# Fitting an antibody to a WYL domain-containing protein

The binder, an antibody Fv, covers a surface of a WYL domain-containing protein from Bacteroidota. This surface consists mostly of strands and adjoining loops, where charged side chains mix with hydrophobic ones.

Target sequence: AWDGTPFDEYYNNLIGVTKTEKDPVHKVVLQIDPRHAPYVLTKPLHHSQEILKEDEEGTIVSIEVILNFELEREILGFGEHMKVLSPKSLAKKIALRLANAVQGYE

Starting design: VH: EVQLVESGGGLVQPGGSLRLSCAASGFTFRGYNIHWVRQAPGKGLEWVASIFTSTGTTSYADSVKGRFTISADTSKNTAYLQMNSLRAEDTAVYYCARLGFRDPDSDVPLLAFDYWGQGTLVTVSS VL: DIQMTQSPSSLSASVGDRVTITCRASQSIDEFLAWYQQKPGKAPKLLIYSADNLKSGVPSRFSGSRSGTDFTLTISSLQPEDFATYYCQQSKSSPYTFGQGTKVEIK

A model of the two together, with the target as the first chain:
Amino acid sequence: AWDGTPFDEYYNNLIGVTKTEKDPVHKVVLQIDPRHAPYVLTKPLHHSQEILKEDEEGTIVSIEVILNFELEREILGFGEHMKVLSPKSLAKKIALRLANAVQGYE
Amino acid sequence: EVQLVESGGGLVQPGGSLRLSCAASGFTFRGYNIHWVRQAPGKGLEWVASIFTSTGTTSYADSVKGRFTISADTSKNTAYLQMNSLRAEDTAVYYCARLGFRDPDSDVPLLAFDYWGQGTLVTVSS
Amino acid sequence: DIQMTQSPSSLSASVGDRVTITCRASQSIDEFLAWYQQKPGKAPKLLIYSADNLKSGVPSRFSGSRSGTDFTLTISSLQPEDFATYYCQQSKSSPYTFGQGTKVEIK
């Protein structure tokens, strides 16, 4: 339900347009392998994207967003090239979805 | 061994300028976030600014925006804090700190200041 | 800005005591909370990260816990070297704010 929040503030902390009223904003920490990191750095996943670390395993970024289906779709679109490091709830959900997806090919 | 060594502190008049340095050793400097944190005499810790050493991306506390500039020179493994238009409330010990990421005993991202320098005192006084 | 309210501001305790320090965030910070120890004239030292993870090399008498936006640092059996000031810090969003500190003094 709309609570009088300005339109741009309402969508500030999400990927896509799906939002429920009291969704908390999370800091999502992602590791992207070295080959794919330039895509993410050139086209940030969200305007809140920050680079936290860069090393031989890849680039670590964070975004501050609500956890919604569109976020999951973005992450899954990178497959094994993007790993959720935090929050643990999102990491577990992505892992489960990948495991279930593999079952469909076995 | 990871080390961060600050230098450049001293006494300066209000409105003056000072440049602090944070010399890093014992780790691959490029690819880390380096932060400045200050502590006024007898007071708590206050975050000031950060820089990601690979891209030069910066962030600042509102209290210092427009007056302080953080920078890094990866060829010298050194971060800098240029402080302009200094005020009495900027008087503090200035620490540089590294945002850590990995702990050898855990797969959990660290995301805290795992190494700090010894600090350098800046006094702003007429 | 996310405010970190730390309590108590000071406490007196004896060697062997169990000491508890709390920190409350003004909004959700997930697990992005660290605890530091600072002795006079020294830089802070990281003790706990991600709310409840003990940094390598820190004695096991230190532990952290989280309940919602309330975070706790516990020292199970206070030692002479533990008399110091303790700070919490959120690392979720800039500015990366600290609590006001808790000074632990010998009784």
């Amino acid at each position: 339900a709309w609570d009088g929040t300005p339109f741009d503030e309402y969508y500030n902390n999400l990927i896509g347009v799906t939002k429920t009223e009291k969704d908390p904003v999370h800091k999502v920490v992602l590791q992207i392998d070295p080959r794919h990191a330039p895509y993410v750095l050139t086209k940030p996943l969200h305007h809140s994207q920050e680079i936290l670390k860069e090393d031989e395993e890849g680039t670590i970024v964070s975004i501050e967003v609500i956890l919604n289906f569109e976020l999951e779709r973005e992450i899954l679109g990178f497959g094994e090239h993007m790993k959720v490091l935090s929050p643990k709830s999102l990491a577990k959900k992505i892992a489960l979805r990948l495991a279930n997806a593999v079952q469909g090919y076995e | 061994e990871v080390q961060l060594v600050e230098s450049g502190g001293g006494l300066v008049q209000p409105g003056g300028s000072l440049r602090l340095s944070c010399a890093a050793s014992g780790f691959t400097f490029r690819g880390y976030n380096i932060h400045w944190v200050r502590q006024a005499p007898g007071k708590g810790l206050e975050w000031v600014a950060s820089i990601f050493t690979s891209t030069g991306t910066t962030s600042y506390a509102d209290s210092v925006k427009g007056r302080f500039t953080i920078s890094a020179d990866t060829s010298k493994n050194t971060a800098y804090l240029q402080m302009n238009s200094l005020r009495a409330e900027d008087t503090a010990v200035y620490y540089c700190a590294r945002l850590g990421f990995r702990d050898p005993d855990s797969d959990v991202p660290l995301l805290a200041f795992d190494y700090w320098g010894q600090g350098t005192l800046v006094t702003v006084s007429s | 800005d996310i405010q970190m309210t730390q309590s108590p501001s000071s406490l007196s305790a004896s060697v062997g005591d169990r000491v508890t320090i709390t920190c409350r965030a003004s909004q959700s910070i997930d697990e992005f909370l660290a605890w530091y120890q600072q002795k006079p004239g020294k830089a802070p030292k990281l003790l706990i990260y991600s709310a409840d993870n003990l940094k390598s090399g820190v004695p096991s008498r230190f532990s952290g816990s989280r309940s919602g936006t309330d975070f706790t640092l516990t020292i199970s059996s206070l030692q002479p070297e533990d008399f110091a000031t303790y700070y919490c810090q959120q690392s979720k969003s800039s500015p990366y704010t600290f609590g006001q500190g808790t000074k632990v003094e010998i009784k």

Residues are numbered sequentially along each chain, not by an antibody scheme. Every structure and outcome here reflects a computed view of the interface rather than a laboratory measurement. The starting design is the first lead.

## Trial 1: light-chain E31D

Q: Is E31D predicted to benefit engagement of the target?

A: Yes, it is beneficial, and the variant becomes the current lead. In CDR-L1, glutamate hydrogen-bonds to target S86, whereas the shorter aspartate holds no steady contact. Light-chain Y96 gains a hydrogen bond to target K27, so the benefit may come from a small adjustment elsewhere.

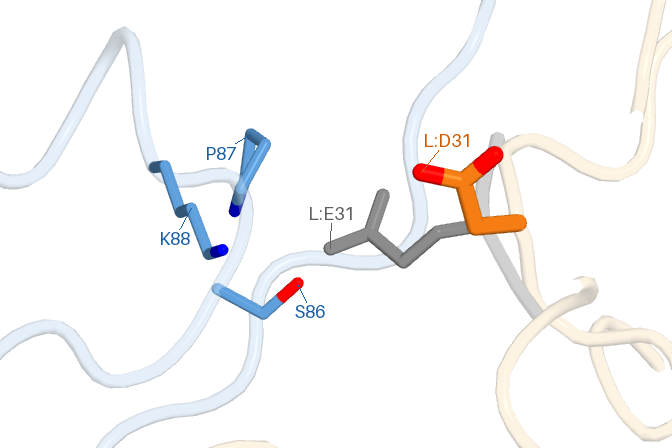
Light-chain E31D, with the old side chain gray, the new one orange, and target S86, P87 and K88 blue. The close-ups each come from a single predicted structure, whose polar contacts are dashed; the text goes by what most predictions agree on, which may be fewer bonds.

## Trial 2: heavy-chain F52L + F101P + light-chain F32Q

Q: What do these mutations do to predicted affinity?

A: They leave it about unchanged, and the lead stays. Heavy-chain L52 keeps target I51 but loses K53 and E54, while heavy-chain P101 keeps target K53 but loses I60 and L85. Light-chain Q32 trades aromatic packing for hydrogen bonds to target S86 and the K27 backbone, which may offset those losses.

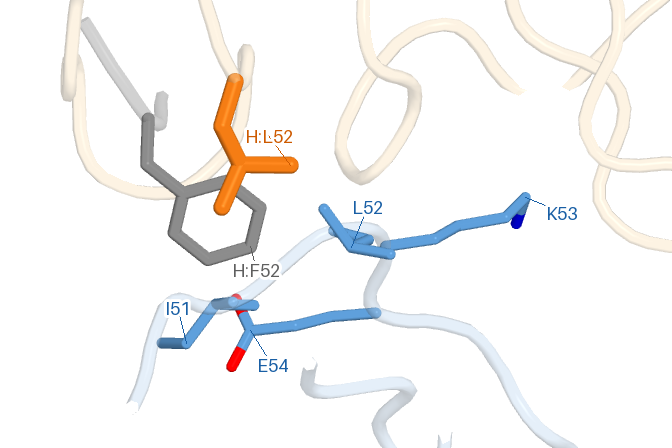
Heavy-chain F52L beside target I51, L52, K53 and E54.

## Trial 3: heavy-chain N33W + T53A

Q: True or false: this variant is expected to bind less tightly than the current lead.

A: False; predicted binding is roughly equal, and neither mutation is kept. In CDR-H1, N33 hydrogen-bonds to the backbone of target I51 and L52. Tryptophan retains the bond to I51 and lies against target E50 and L52, exchanging some polar contact for packing. Heavy-chain position 53 has no lasting contact either way.

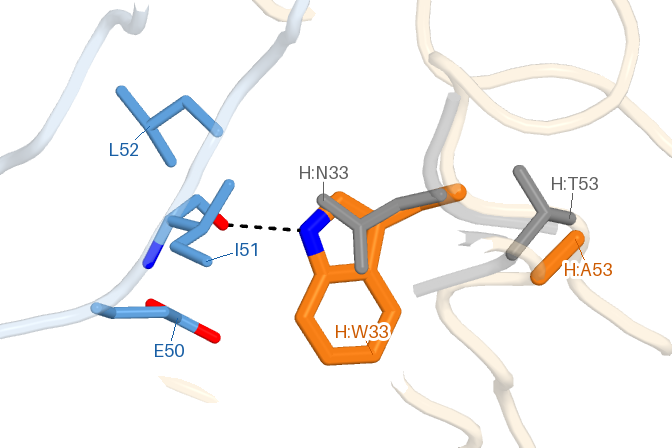
Heavy-chain N33W + T53A with target E50, I51 and L52.

## Trial 4: light-chain N53D + K92N

Q: Can this pair be regarded as beneficial for modelled binding?

A: No, it is detrimental and is dropped. Light-chain D53 forms a new salt bridge with target K88. However, light-chain K92 had rested against target H26 and K27 and hydrogen-bonded to V25 and K27, and its replacement only grazes K27. That loss may outweigh the new charge pair.

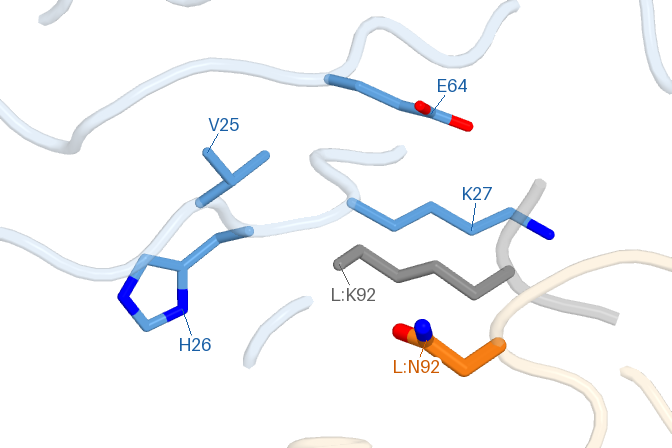
Light-chain K92N beside target V25, H26, K27 and E64.

## Trial 5: light-chain K92N

Q: What does K92N alone do to predicted affinity?

A: It lowers it, so the lead stands. Asparagine keeps the backbone hydrogen bond to target K27 but loses lysine's packing and its bond to the target V25 backbone. Light-chain D30, S93 and Y96 also lose hydrogen bonds. In this lead, the long lysine seems to help seat the surrounding loops.

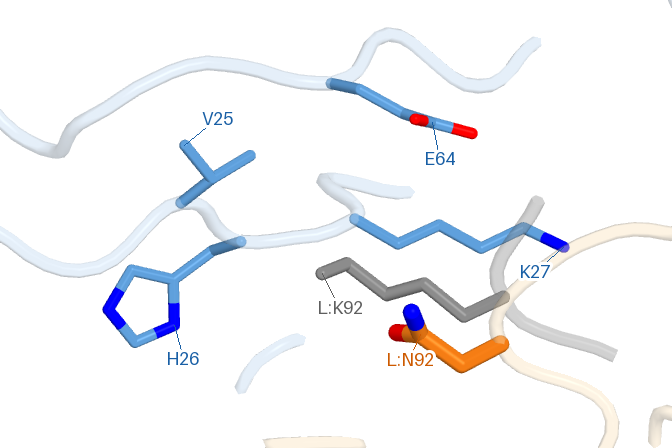
Light-chain K92N with target V25, H26, K27 and E64.

## Trial 6: heavy-chain N33W + T55K + D114E

Q: True or false: these mutations weaken predicted binding.

A: False; the variant is modelled to bind more tightly and becomes the current lead. W33 packs against target L52 and bonds to the I51 backbone, while heavy-chain Y32 gains a hydrogen bond to target D55. Heavy-chain K55 and E114 make no steady contact. Since N33W brought no gain alongside T53A, the credit belongs to the combination.

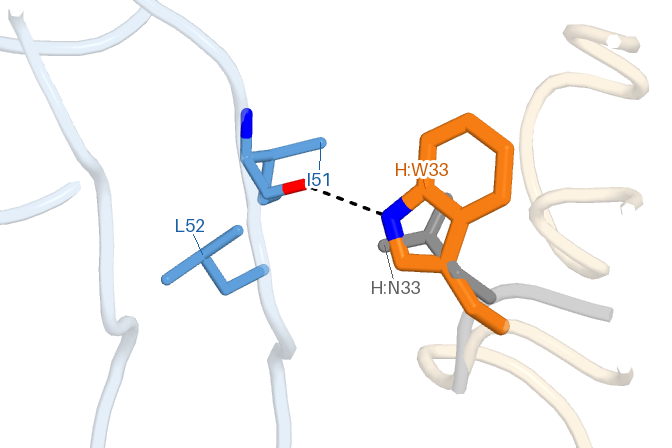
Heavy-chain N33W beside target I51 and L52.

## Trial 7: heavy-chain G31E + R102K

Q: Is this pair expected to help the antibody engage its target?

A: No, it is predicted to hinder binding and is set aside. Heavy-chain E31 and K102 form new salt bridges with target K53 and E57, respectively. Yet glycine's backbone-to-backbone hydrogen bond with target E54 disappears, as do the bonds from heavy-chain Y32 and S54. Added charge pairs apparently cannot replace that close fit.

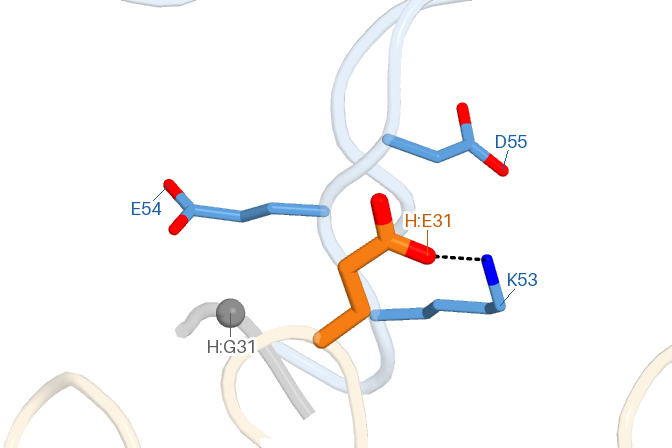
Heavy-chain G31E beside target K53, E54 and D55.

## Trial 8: heavy-chain F52L + R102H + light-chain D30K

Q: How does predicted affinity respond to these mutations?

A: It falls sharply, and the lead stays. Beforehand, heavy-chain F52 lies against target I51, K53 and E54, light-chain D30 bonds to target H26 and K27, and heavy-chain R102 has no stable partner. The variant cannot be placed reliably on the target, so contacts cannot explain the drop.

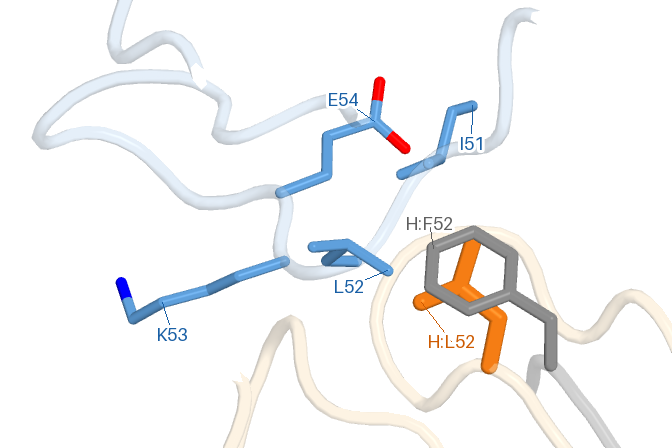
Heavy-chain F52L with target I51, L52, K53 and E54.

## Trial 9: light-chain D30N

Q: True or false: the D30N variant is modelled to bind less tightly than the current lead.

A: False; predicted binding is about equal, and aspartate stays. Asparagine keeps the hydrogen bond to the target K27 backbone and swaps the one to H26 for one to the V25 backbone. Light-chain K92 gains a salt bridge with target E64. A negative charge therefore seems dispensable at light-chain position 30.

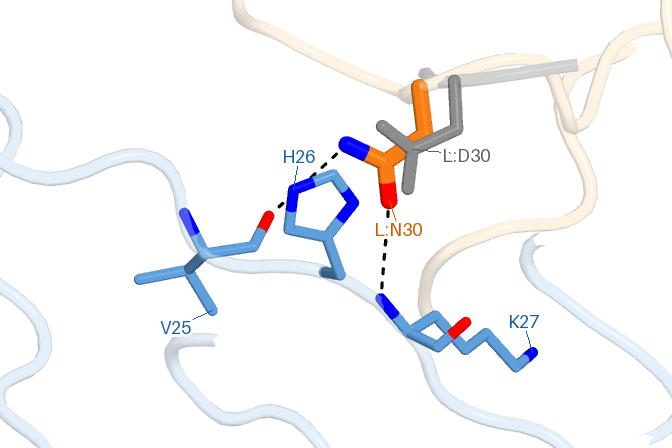
Light-chain D30N beside target V25, H26 and K27.

## Trial 10: heavy-chain V108K + light-chain N53D

Q: Can this pair be counted as a benefit to predicted binding?

A: Yes, and both mutations enter the current lead. Heavy-chain position 108 gives up its packing against target K88, while light-chain position 53 goes from a glancing touch to a salt bridge with that lysine. Light-chain D31 also gains hydrogen bonds to target S86 and the K88 backbone. An acid plausibly suits K88 better than valine does, though neither mutation is tested alone.

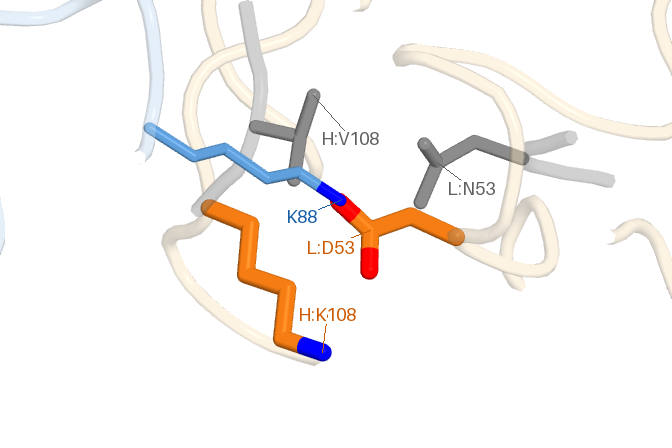
Light-chain N53D + heavy-chain V108K around target K88.

## Trial 11: heavy-chain F113L + light-chain K92N

Q: What does this pair do to computed affinity?

A: It raises it, and both mutations are carried forward. Heavy-chain position 113 has no steady target contact before or after. Light-chain N92 loses lysine's contacts and merely brushes target K27, while heavy-chain W33 gains packing against target E50. The contacts do not readily explain the gain. K92N alone hurt an earlier lead, so F113L or the changed background may matter.

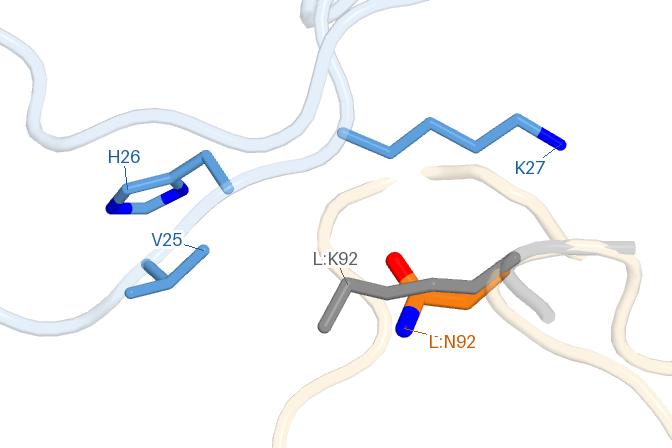
Light-chain K92N beside target V25, H26 and K27.

## Trial 12: heavy-chain W33S

Q: True or false: W33S loosens predicted binding relative to the current lead.

A: True, by a large margin, so tryptophan stays. Its ring covers target E50 and L52, and the residue bonds to the I51 backbone, whereas serine scarcely reaches L52. Heavy-chain Y32 and F101 also lose contacts. Because asparagine also bonded to this backbone and served comparably in trial 3, the position may need hydrogen-bonding reach as much as bulk.

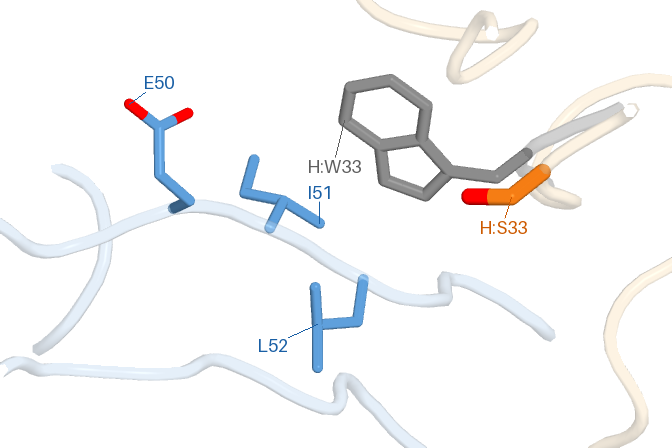
Heavy-chain W33S beside target E50, I51 and L52.

## Trial 13: heavy-chain W33D + light-chain S91A

Q: Is this pair beneficial for modelled engagement of the target?

A: No, it is strongly detrimental and is discarded. Like serine, aspartate forfeits tryptophan's packing and hydrogen bond, and its charge may be unwelcome near target E50. Light-chain A91 preserves the backbone hydrogen bond to target K27, which makes W33D the likelier cause.

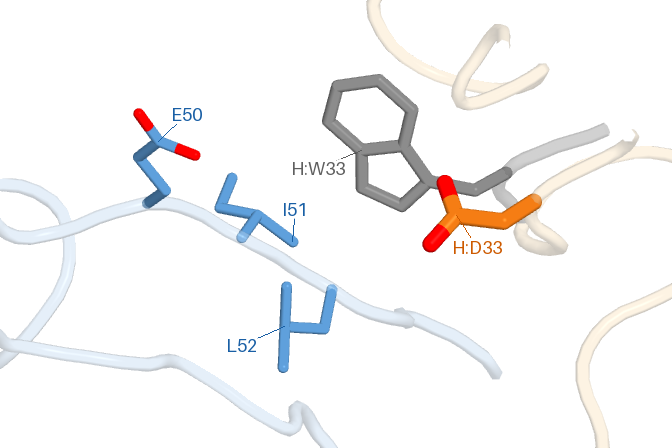
Heavy-chain W33D beside target E50, I51 and L52.

## Trial 14: heavy-chain G31E + light-chain F32A

Q: What happens to expected affinity with this pair?

A: It drops greatly, and the lead is unchanged. Heavy-chain E31 again trades the backbone bond with target E54 for a salt bridge with K53, and now sits near the like charge of target D55. Light-chain A32 loses all the packing that phenylalanine made against target K27, V29 and S86. Either loss could contribute.

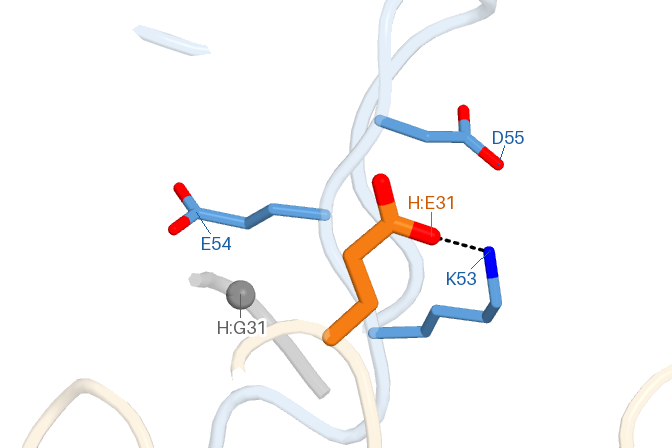
Heavy-chain G31E with target K53, E54 and D55.

## Trial 15: heavy-chain G31D + light-chain D30E

Q: True or false: this variant is predicted to bind less tightly than the current lead.

A: True, far less tightly, and it is not kept. Heavy-chain D31 touches target K53 but lacks glycine's backbone bond to target E54. The longer light-chain E30 reaches target L67 and hydrogen-bonds to S89 instead of H26. The recurring loss at heavy-chain position 31 is suggestive, although no trial isolates it.

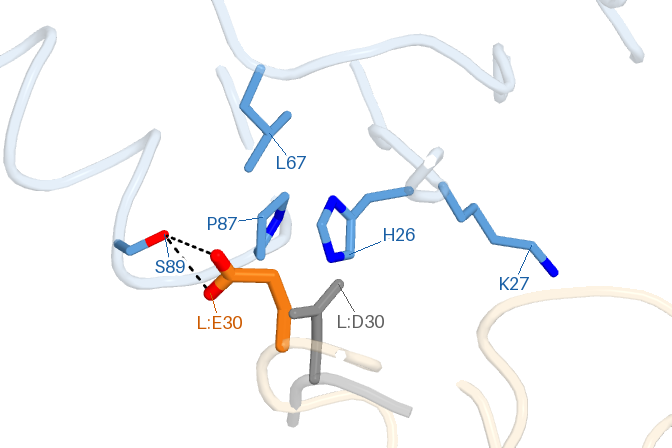
Light-chain D30E with target H26, K27, L67, P87 and S89.

## The final design

The best design is the lead from trial 11, predicted to bind far better than the start, with a confidently modelled interface. It carries heavy-chain N33W + T55K + V108K + F113L + D114E and light-chain E31D + N53D + K92N.

Final sequence: VH: EVQLVESGGGLVQPGGSLRLSCAASGFTFRGYWIHWVRQAPGKGLEWVASIFTSKGTTSYADSVKGRFTISADTSKNTAYLQMNSLRAEDTAVYYCARLGFRDPDSDKPLLALEYWGQGTLVTVSS VL: DIQMTQSPSSLSASVGDRVTITCRASQSIDDFLAWYQQKPGKAPKLLIYSADDLKSGVPSRFSGSRSGTDFTLTISSLQPEDFATYYCQQSNSSPYTFGQGTKVEIK

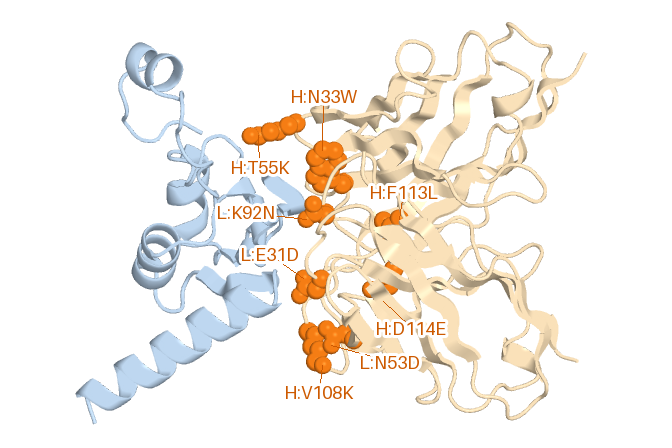
The final complex, with the target pale blue, the binder pale orange and side chains that differ from the start as orange spheres.

## What this target wants from a binder

Along target E50 to D55, the predictions favor backbone hydrogen bonds surrounded by aromatic packing. Heavy-chain W33 supplies both, G31 pairs its backbone with target E54, and heavy-chain Y32, F52 and F101 cover the neighboring side chains.

Around target H26 to V29, the favored design uses a short polar residue, aspartate or asparagine, at light-chain position 30 and a backbone bond from position 91. Light-chain position 32 appears to need a side chain that reaches the target, as phenylalanine and glutamine do. Target K88 is met by an acidic cluster of light-chain D31, D52 and D53.

The predictions argue against serine or aspartate at heavy-chain position 33. They also disfavor combinations containing an acid at heavy-chain position 31, lysine at light-chain position 30 or alanine at light-chain position 32. A new salt bridge does not guarantee better predicted binding, and a mutation such as light-chain K92N has to be judged in the design that carries it.